# Tuning a nanobody against bacterial thioredoxin 1

The starting design is a 118-residue nanobody that sits against bacterial thioredoxin 1, a small redox protein, using its CDR3 loop and a neighbouring surface of framework, CDR1 and CDR2 residues.

Target sequence: MAMEQRYDEQQPAREDIDSLDGPVVLDFGTNWCGYCQASRGPVEEALADFPQVRHVMVEDGRGRPLGRSFGVKLWPTLVFLRDGQEVARLVRPTDPGAVRTALAGLGAGSASTD

Starting nanobody: QWQLVESGGGLVQAGGSLRLSCTASGFSLSRFAMGWYRQTAGNEREWVAFIDLDSRAYYADSVKGRFTISRDNAKNTVYLQMNSLKPEDTAVYYCATEEGYRDSEPSWGQGTPVTVSS

Backbone model:
């Protein structure tokens, strides 16, 4: 269950992201960004309650088209996808409760429809 | 001319302490979030600590409880107090301004070397 805690400089194609099944959090940022590091703890805390959610950390910046295709402007930006479709986003989250709420919205199964 | 200058590094025995300083000239540090980073030969820079515009501090797990970041806006300076130093803390330490915008790059200082001997 250990997740890679480093933004990956290899960029998935947008088409590959759009084709992903199930709950995914795209996390756009950089490995030098202090704001990204400050969010890491709250995000990891929240994700611990949702082990089925795939946390994909993608490096953003010049020449990196995936973040631009999602309109990412500030780091970190977390984009919450269900079956390749964006259902929520958070910018610079520092409250694990806000992250849990967004994660719950990814489909905690049929029980989340209450 | 905007500059960041780190100082306070040196040689210290394991278990010792050092206080690093990062002083800005030509601009006000109070307008920026600030970070401390470190780098060993052949590796990428590693984040150590971050202080935001509200003076909230954040730390890498490897330094929590041992290092403290602080700022003194009157002196235009950010500090890193490093206690209970370990040989693994040996690196060149850098401070940087942080903006975190798409296409932004941090402004770095020149670095201050720290060596922790066993």
């Amino acid at each position: 269950m250990a997740m890679e805690q480093r933004y990956d400089e290899q960029q998935p194609a947008r088409e590959d992201i759009d084709s992903l099944d199930g709950p995914v959090v795209l996390d756009f940022g950089t490995n030098w960004c202090g704001y990204c590091q400050a969010s890491r703890g709250p995000v990891e805390e929240a994700l611990a309650d949702f082990p089925q959610v795939r946390h994909v950390m993608v490096e953003d910046g010049r020449g990196r088209p995936l973040g631009r295709s999602f309109g990412v402007k500030l780091w970190p930006t977390l984009v919450f996808l269900r079956d390749g479709q964006e259902v929520a986003r958070l910018v610079r989250p520092t409250d694990p409760g806000a992250v849990r709420t967004a994660l719950a919205g990814l489909g905690a199964g049929s029980a989340s429809t209450d | 001319q905007w500059q960041l200058v780190e100082s306070g590094g040196g040689l210290v025995q394991a278990g010792g302490s050092l206080r690093l300083s990062c002083t800005a000239s030509g601009f006000s540090l109070s307008r920026f979030a600030m970070g401390w980073y470190r780098q060993t030969a052949g590796n990428e820079r590693e984040w150590v600590a971050f202080i935001d515009l509200d003076s909230r501090a954040y730390y890498a797990d490897s330094v929590k409880g041992r290092f403290t970041i602080s700022r003194d806006n009157a002196k235009n300076t950010v500090y890193l107090q490093m206690n209970s130093l370990k040989p693994e803390d040996t690196a060149v330490y850098y401070c940087a301004t942080e903006e975190g915008y798409r296409d932004s790059e941090p402004s770095w200082g020149q670095g201050t070397p720290v060596t922790v001997s066993s």

Numbering runs sequentially along each chain, without an antibody scheme. The binder's Ala33, Trp47, Phe50 and Tyr58 cover a target helix spanning Gly34 to Ala38, while its Tyr37 and Pro106 rest on target Trp32. CDR3 forms backbone hydrogen bonds with the target loop carrying Lys73 and Trp75. All structures and effects here come from computing and comparing models of the interface, not from measurement.

1. Binder Phe50, in CDR2, lies against Gly34, Tyr35 and Ala38 of the target helix. What does the substitution F50N do? The mutant is predicted to bind far worse than the starting design. It has no reliable modelled position on the target, possibly because a small polar amide cannot replace the ring's hydrophobic cover.

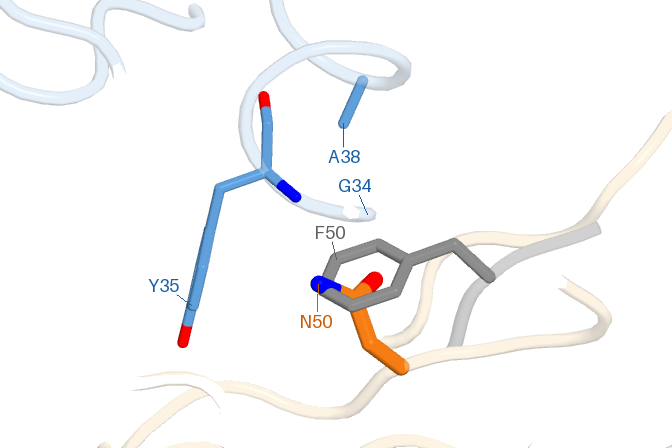
F50N beside target Gly34, Tyr35 and Ala38, with the old side chain gray, the new one orange and target residues blue. In every panel, a dashed line is a polar contact in that particular model; only those that persist from model to model count as bonds in the text.

2. In CDR3, Arg102 touches target Arg68 and Lys73 and hydrogen-bonds to the backbones of Val72 and Lys73. How does R102W fare? It is predicted to bind better and becomes the current lead. Trp102 keeps the Lys73 backbone bond and spreads over target Arg62, Arg68, Lys73 and Trp75. Broader packing and relief from charge repulsion probably outweigh the loss of a salt bridge between binder Asp103 and target Arg68.

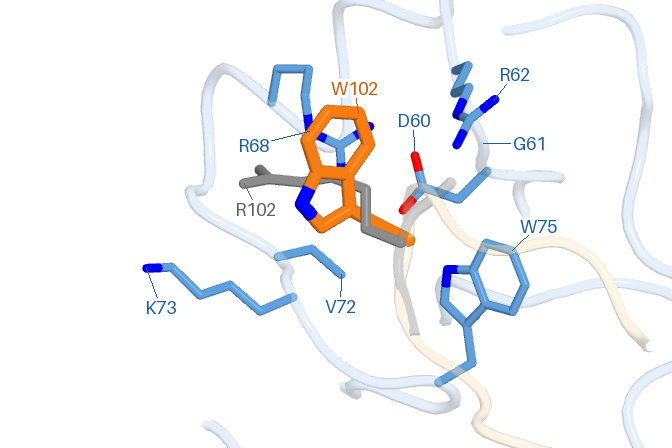
R102W among target residues including Arg62, Arg68, Lys73 and Trp75.

3. The backbone of CDR3's Glu99 hydrogen-bonds to target Arg92. What follows from stiffening it with E99P? Predicted binding is about the same, so the substitution is not kept. Pro99 only grazes target Tyr35 and Arg92, while binder Asp103 gains a salt bridge with target Arg62, which may offset the lost bond.

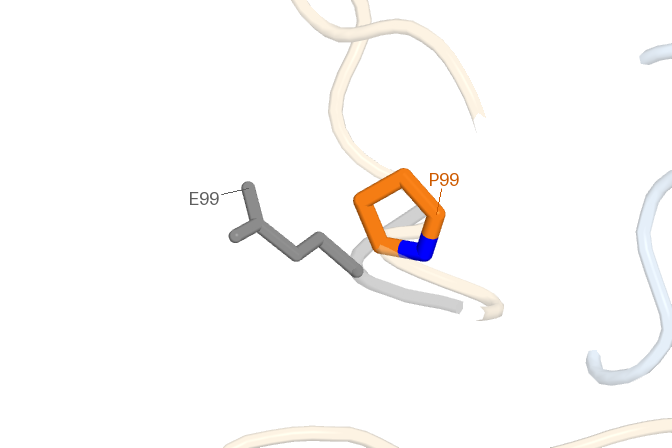
E99P, with no target residue near enough to be drawn.

4. Binder Trp102 lies across the target's basic patch, and Asp103 meets target Arg62 through packing and a backbone hydrogen bond. What happens with W102R and D103Y together? The pair is predicted to be damaging and is dropped. Arg102 forms a salt bridge with target Asp60 but leaves Trp75, and Tyr103 touches Arg62 without the hydrogen bond. Losing tryptophan is a plausible cause, although this mutant cannot separate the substitutions.

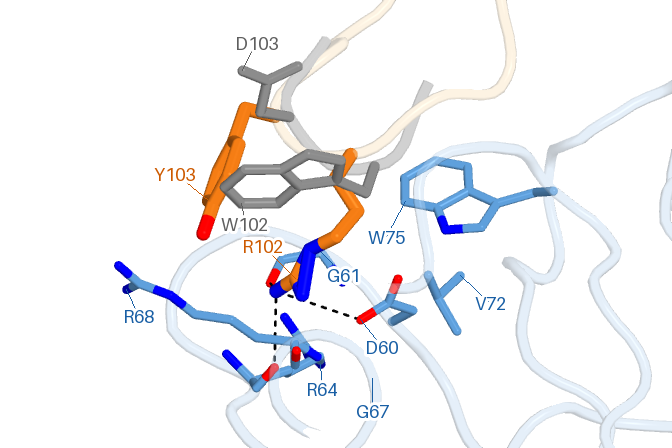
W102R and D103Y near target residues including Asp60, Gly61, Arg68 and Trp75.

5. Back at the helix, binder Phe50 covers target Gly34, Tyr35 and Ala38. How does the smaller but still hydrophobic F50V compare? It is predicted to bind far worse than the current lead. No dependable arrangement emerges, which suggests that hydrophobicity is insufficient when the side chain is too short.

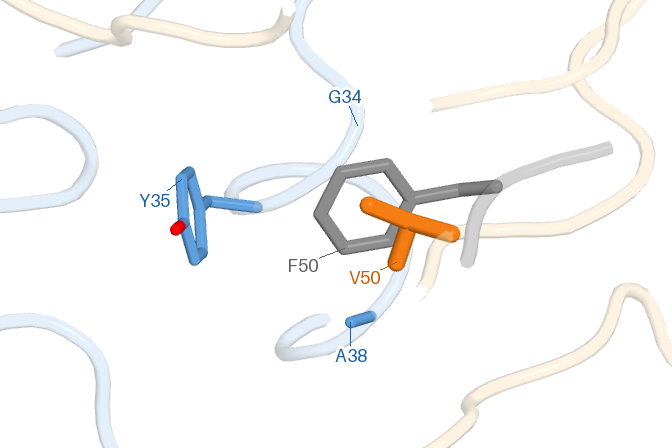
F50V beside target Gly34, Tyr35 and Ala38.

6. Binder Asp103 leans on target Arg62 and bonds to it through its own backbone. Does removing the charge with D103S matter? The substitution is predicted to be tolerated, without a gain, and Asp103 stays. Serine makes the same contacts, so the acidic group appears dispensable.

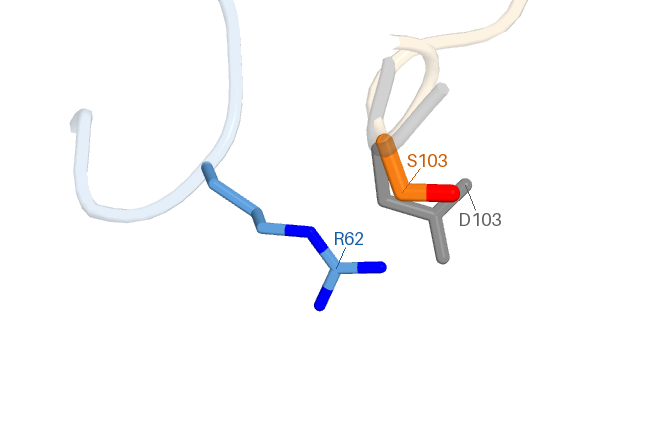
D103S next to target Arg62.

7. What if F50S puts a small hydroxyl group where the binder's ring meets target Gly34, Tyr35 and Ala38? Predicted binding is far worse, and the mutant is discarded. Its placement is too uncertain to read contacts from, but serine, like asparagine and valine, probably leaves the helix poorly covered.

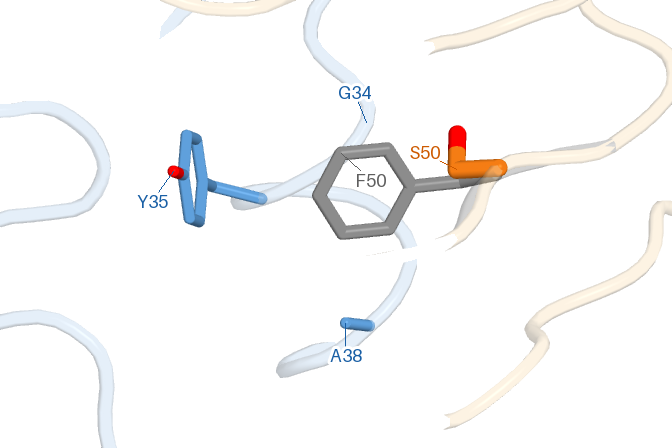
F50S laid onto the earlier design's pose, with target Gly34, Tyr35 and Ala38.

8. Binder Phe50 sits on the target helix, and Tyr101 in CDR3 rests on target Leu74. What comes of combining F50M and Y101T? This mutant is predicted to bind better, and both substitutions join R102W in the current lead. Met50 covers target Gly34 and Tyr35, while Thr101 only brushes Lys73, Leu74 and Trp75. Binder Tyr37 and Trp47 gain contacts with target Gly34, and binder Glu98 with Tyr35. A long, flexible methionine may let the helix settle closer, but neither substitution can be credited alone.

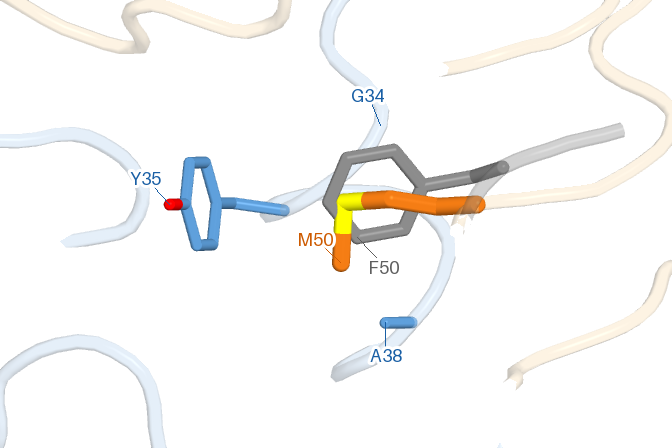
F50M beside target Gly34, Tyr35 and Ala38.

9. With binder Met50 now against target Gly34 and Tyr35, what does the bulkier M50W bring? Predicted binding hardly changes, so methionine remains. Trp50 also reaches target Ala38, but binder Tyr37 and Trp47 lose their contacts with Gly34. The position seems to accept various large hydrophobic side chains, each with its own trade-offs.

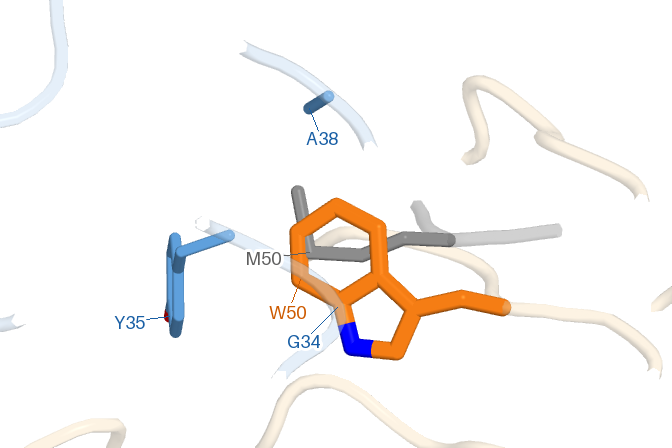
M50W beside target Gly34, Tyr35 and Ala38.

10. Binder Thr101 lightly touches target Lys73, Leu74 and Trp75. What is the effect of trimming a methyl group with T101S? It is predicted to be neutral and is not carried forward. Serine makes equally faint contacts, suggesting that the methyl contributes little.

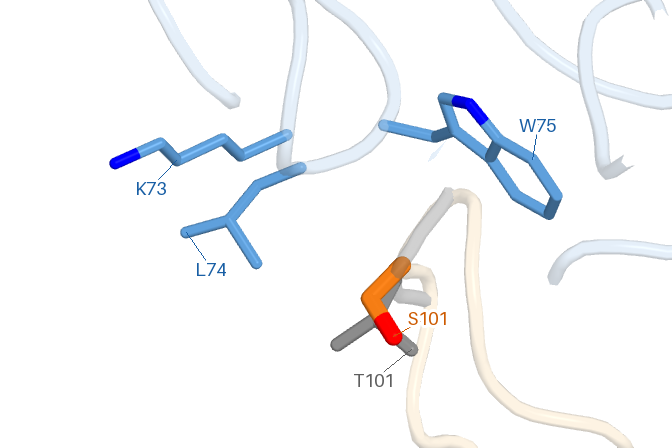
T101S near target Lys73, Leu74 and Trp75.

11. Gly100 in CDR3 uses its backbone to hydrogen-bond with target Trp75 and Arg92. What happens when G100E gives it a side chain? The substitution is predicted to be severely damaging. Yet Glu100 keeps both bonds, touches target Trp32, Cys33 and Trp75, and bonds to the backbones of Gly34 and Tyr35, while binder Glu99 loses its bond to Arg92. These contacts do not explain so large a drop; squeezing a charged group into a tight space might.

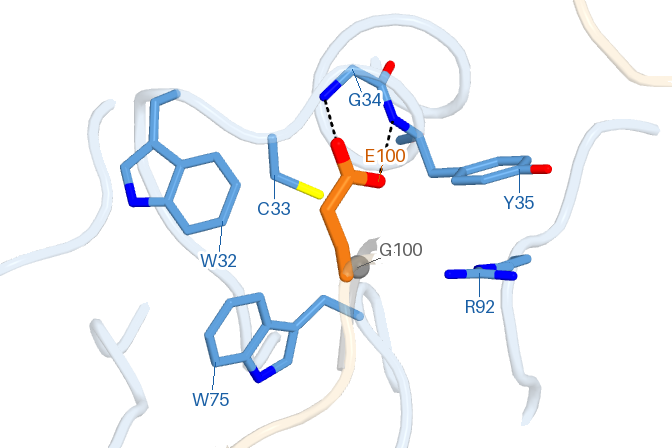
G100E among target Trp32, Cys33, Gly34, Tyr35, Trp75 and Arg92.

12. Ser104 in CDR3 skims target Trp32 and Trp75. How does the hydrophobic substitution S104I do beside these rings? The mutant is predicted to bind about as well as the current lead, which stands. Ile104 makes no consistent contact with the target, so the position is probably peripheral.

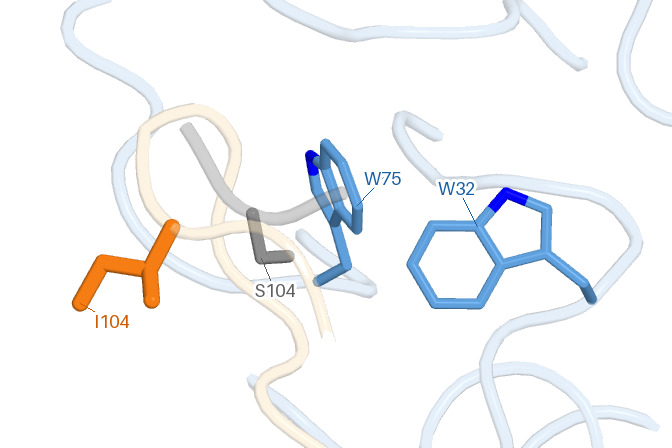
S104I near target Trp32 and Trp75.

13. Near the end of CDR3, Pro106 rests on target Trp32. What does an aromatic ring do here, as in P106W? The prediction is for worse binding, and proline stays. Trp106 still lies against Trp32, so the contacts offer no clear reason, though the bulk may strain the loop.

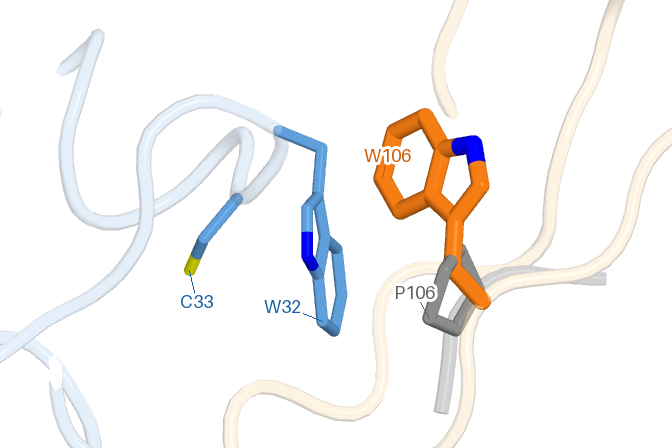
P106W beside target Trp32 and Cys33.

14. And if P106N replaces that proline on target Trp32 with a small polar residue? This is predicted to be tolerated, though it is not adopted. Asn106 scarcely reaches Trp32, which suggests that close packing here matters less than avoiding bulk.

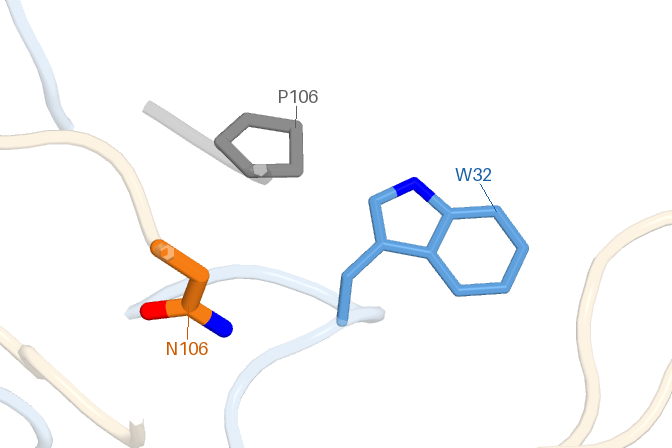
P106N near target Trp32, with the old binder laid onto the new pose.

15. Binder Glu99 still bonds through its backbone to target Arg92. How does E99P fare now that Met50 and Thr101 are present? This time it is predicted to be advantageous and enters the current lead. Pro99 again only grazes target Tyr35 and Arg92. Binder Trp102 gains contact with target Gly61, while binder Glu98 and Asp103 lose some packing. The contacts do not account for the gain, but proline may steady a loop shape that suits this background.

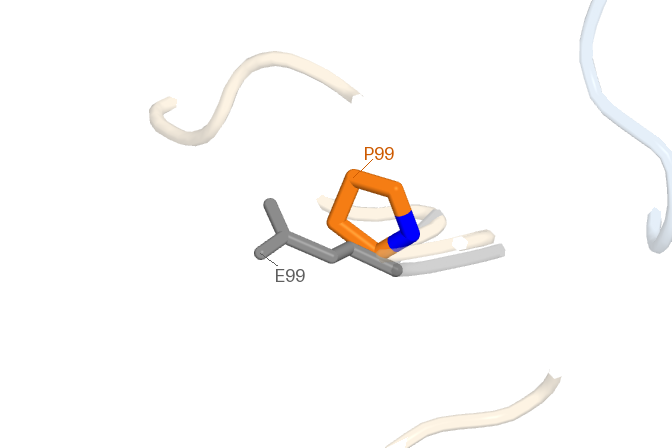
E99P, with no target residue close enough to appear.

16. Now following a proline, binder Gly100 retains its backbone bonds to target Trp75 and Arg92. What does the uncharged, branched G100I do? It is predicted to bind worse and is set aside. Ile100 loses both bonds and only brushes target Leu74 and Arg92, while binder Pro99 comes against Trp32 and Trp75. The loop apparently shifts to make room.

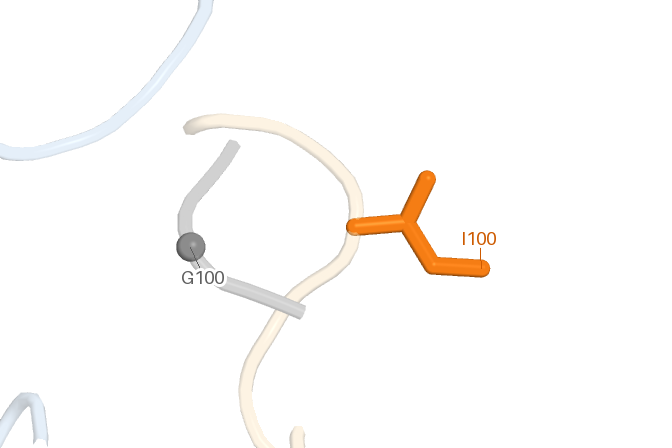
G100I, with the old binder laid onto the new pose and no target residue near enough to draw.

17. Does a flat ring, introduced by G100F, behave differently where the binder's glycine bonds to target Trp75 and Arg92? It too is predicted to be damaging. Both bonds disappear again, and Phe100 makes only glancing contact with target Leu74 and Arg92. Charged, branched and aromatic replacements all trail glycine, probably because space is scarce.

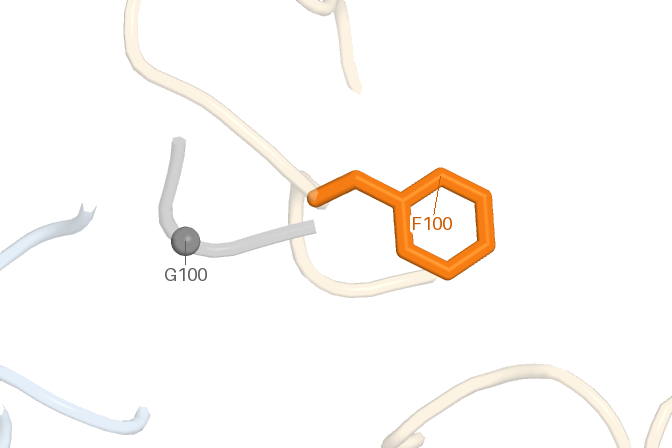
G100F, with the old binder laid onto the new pose and no target residue within drawing range.

The best design overall is mutant 15, carrying F50M, E99P, Y101T and R102W. It is predicted to bind far better than the starting design, and its interface is modelled with confidence.

Final nanobody: QWQLVESGGGLVQAGGSLRLSCTASGFSLSRFAMGWYRQTAGNEREWVAMIDLDSRAYYADSVKGRFTISRDNAKNTVYLQMNSLKPEDTAVYYCATEPGTWDSEPSWGQGTPVTVSS

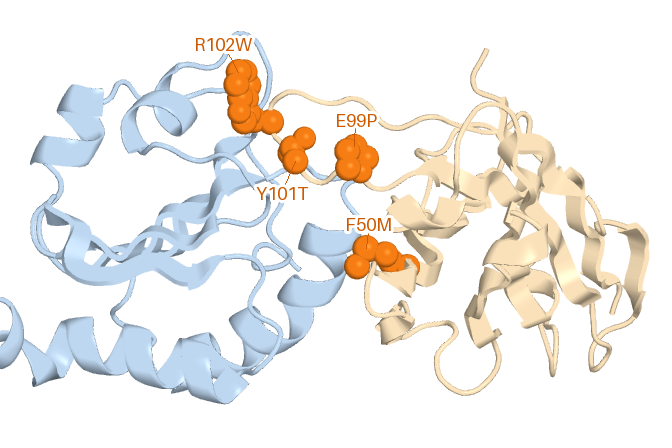
The whole final complex, with the target pale blue, the binder pale orange and the side chains that differ from the start as orange spheres.

Against this target, the predictions favor a large hydrophobic side chain at binder position 50 to cover target Gly34 and Tyr35. Methionine, phenylalanine and tryptophan all serve. In CDR3 they favor glycine at 100, whose backbone bonds to target Trp75 and Arg92, and tryptophan at 102, lying across the basic patch of Arg62, Arg68 and Lys73. Proline at 99 helps in the background containing Met50 and Thr101. Binder Ala33, Tyr37, Trp47, Tyr58 and Glu98 also line the final interface, and Glu44 forms a salt bridge with target Arg6, but their preferences are untested.

Binder positions 101, 103, 104 and 106 look more forgiving, accepting serine, serine, isoleucine and asparagine respectively. The predictions argue against short or small polar residues at 50, replacing Gly100, arginine at 102 and a bulky ring at 106.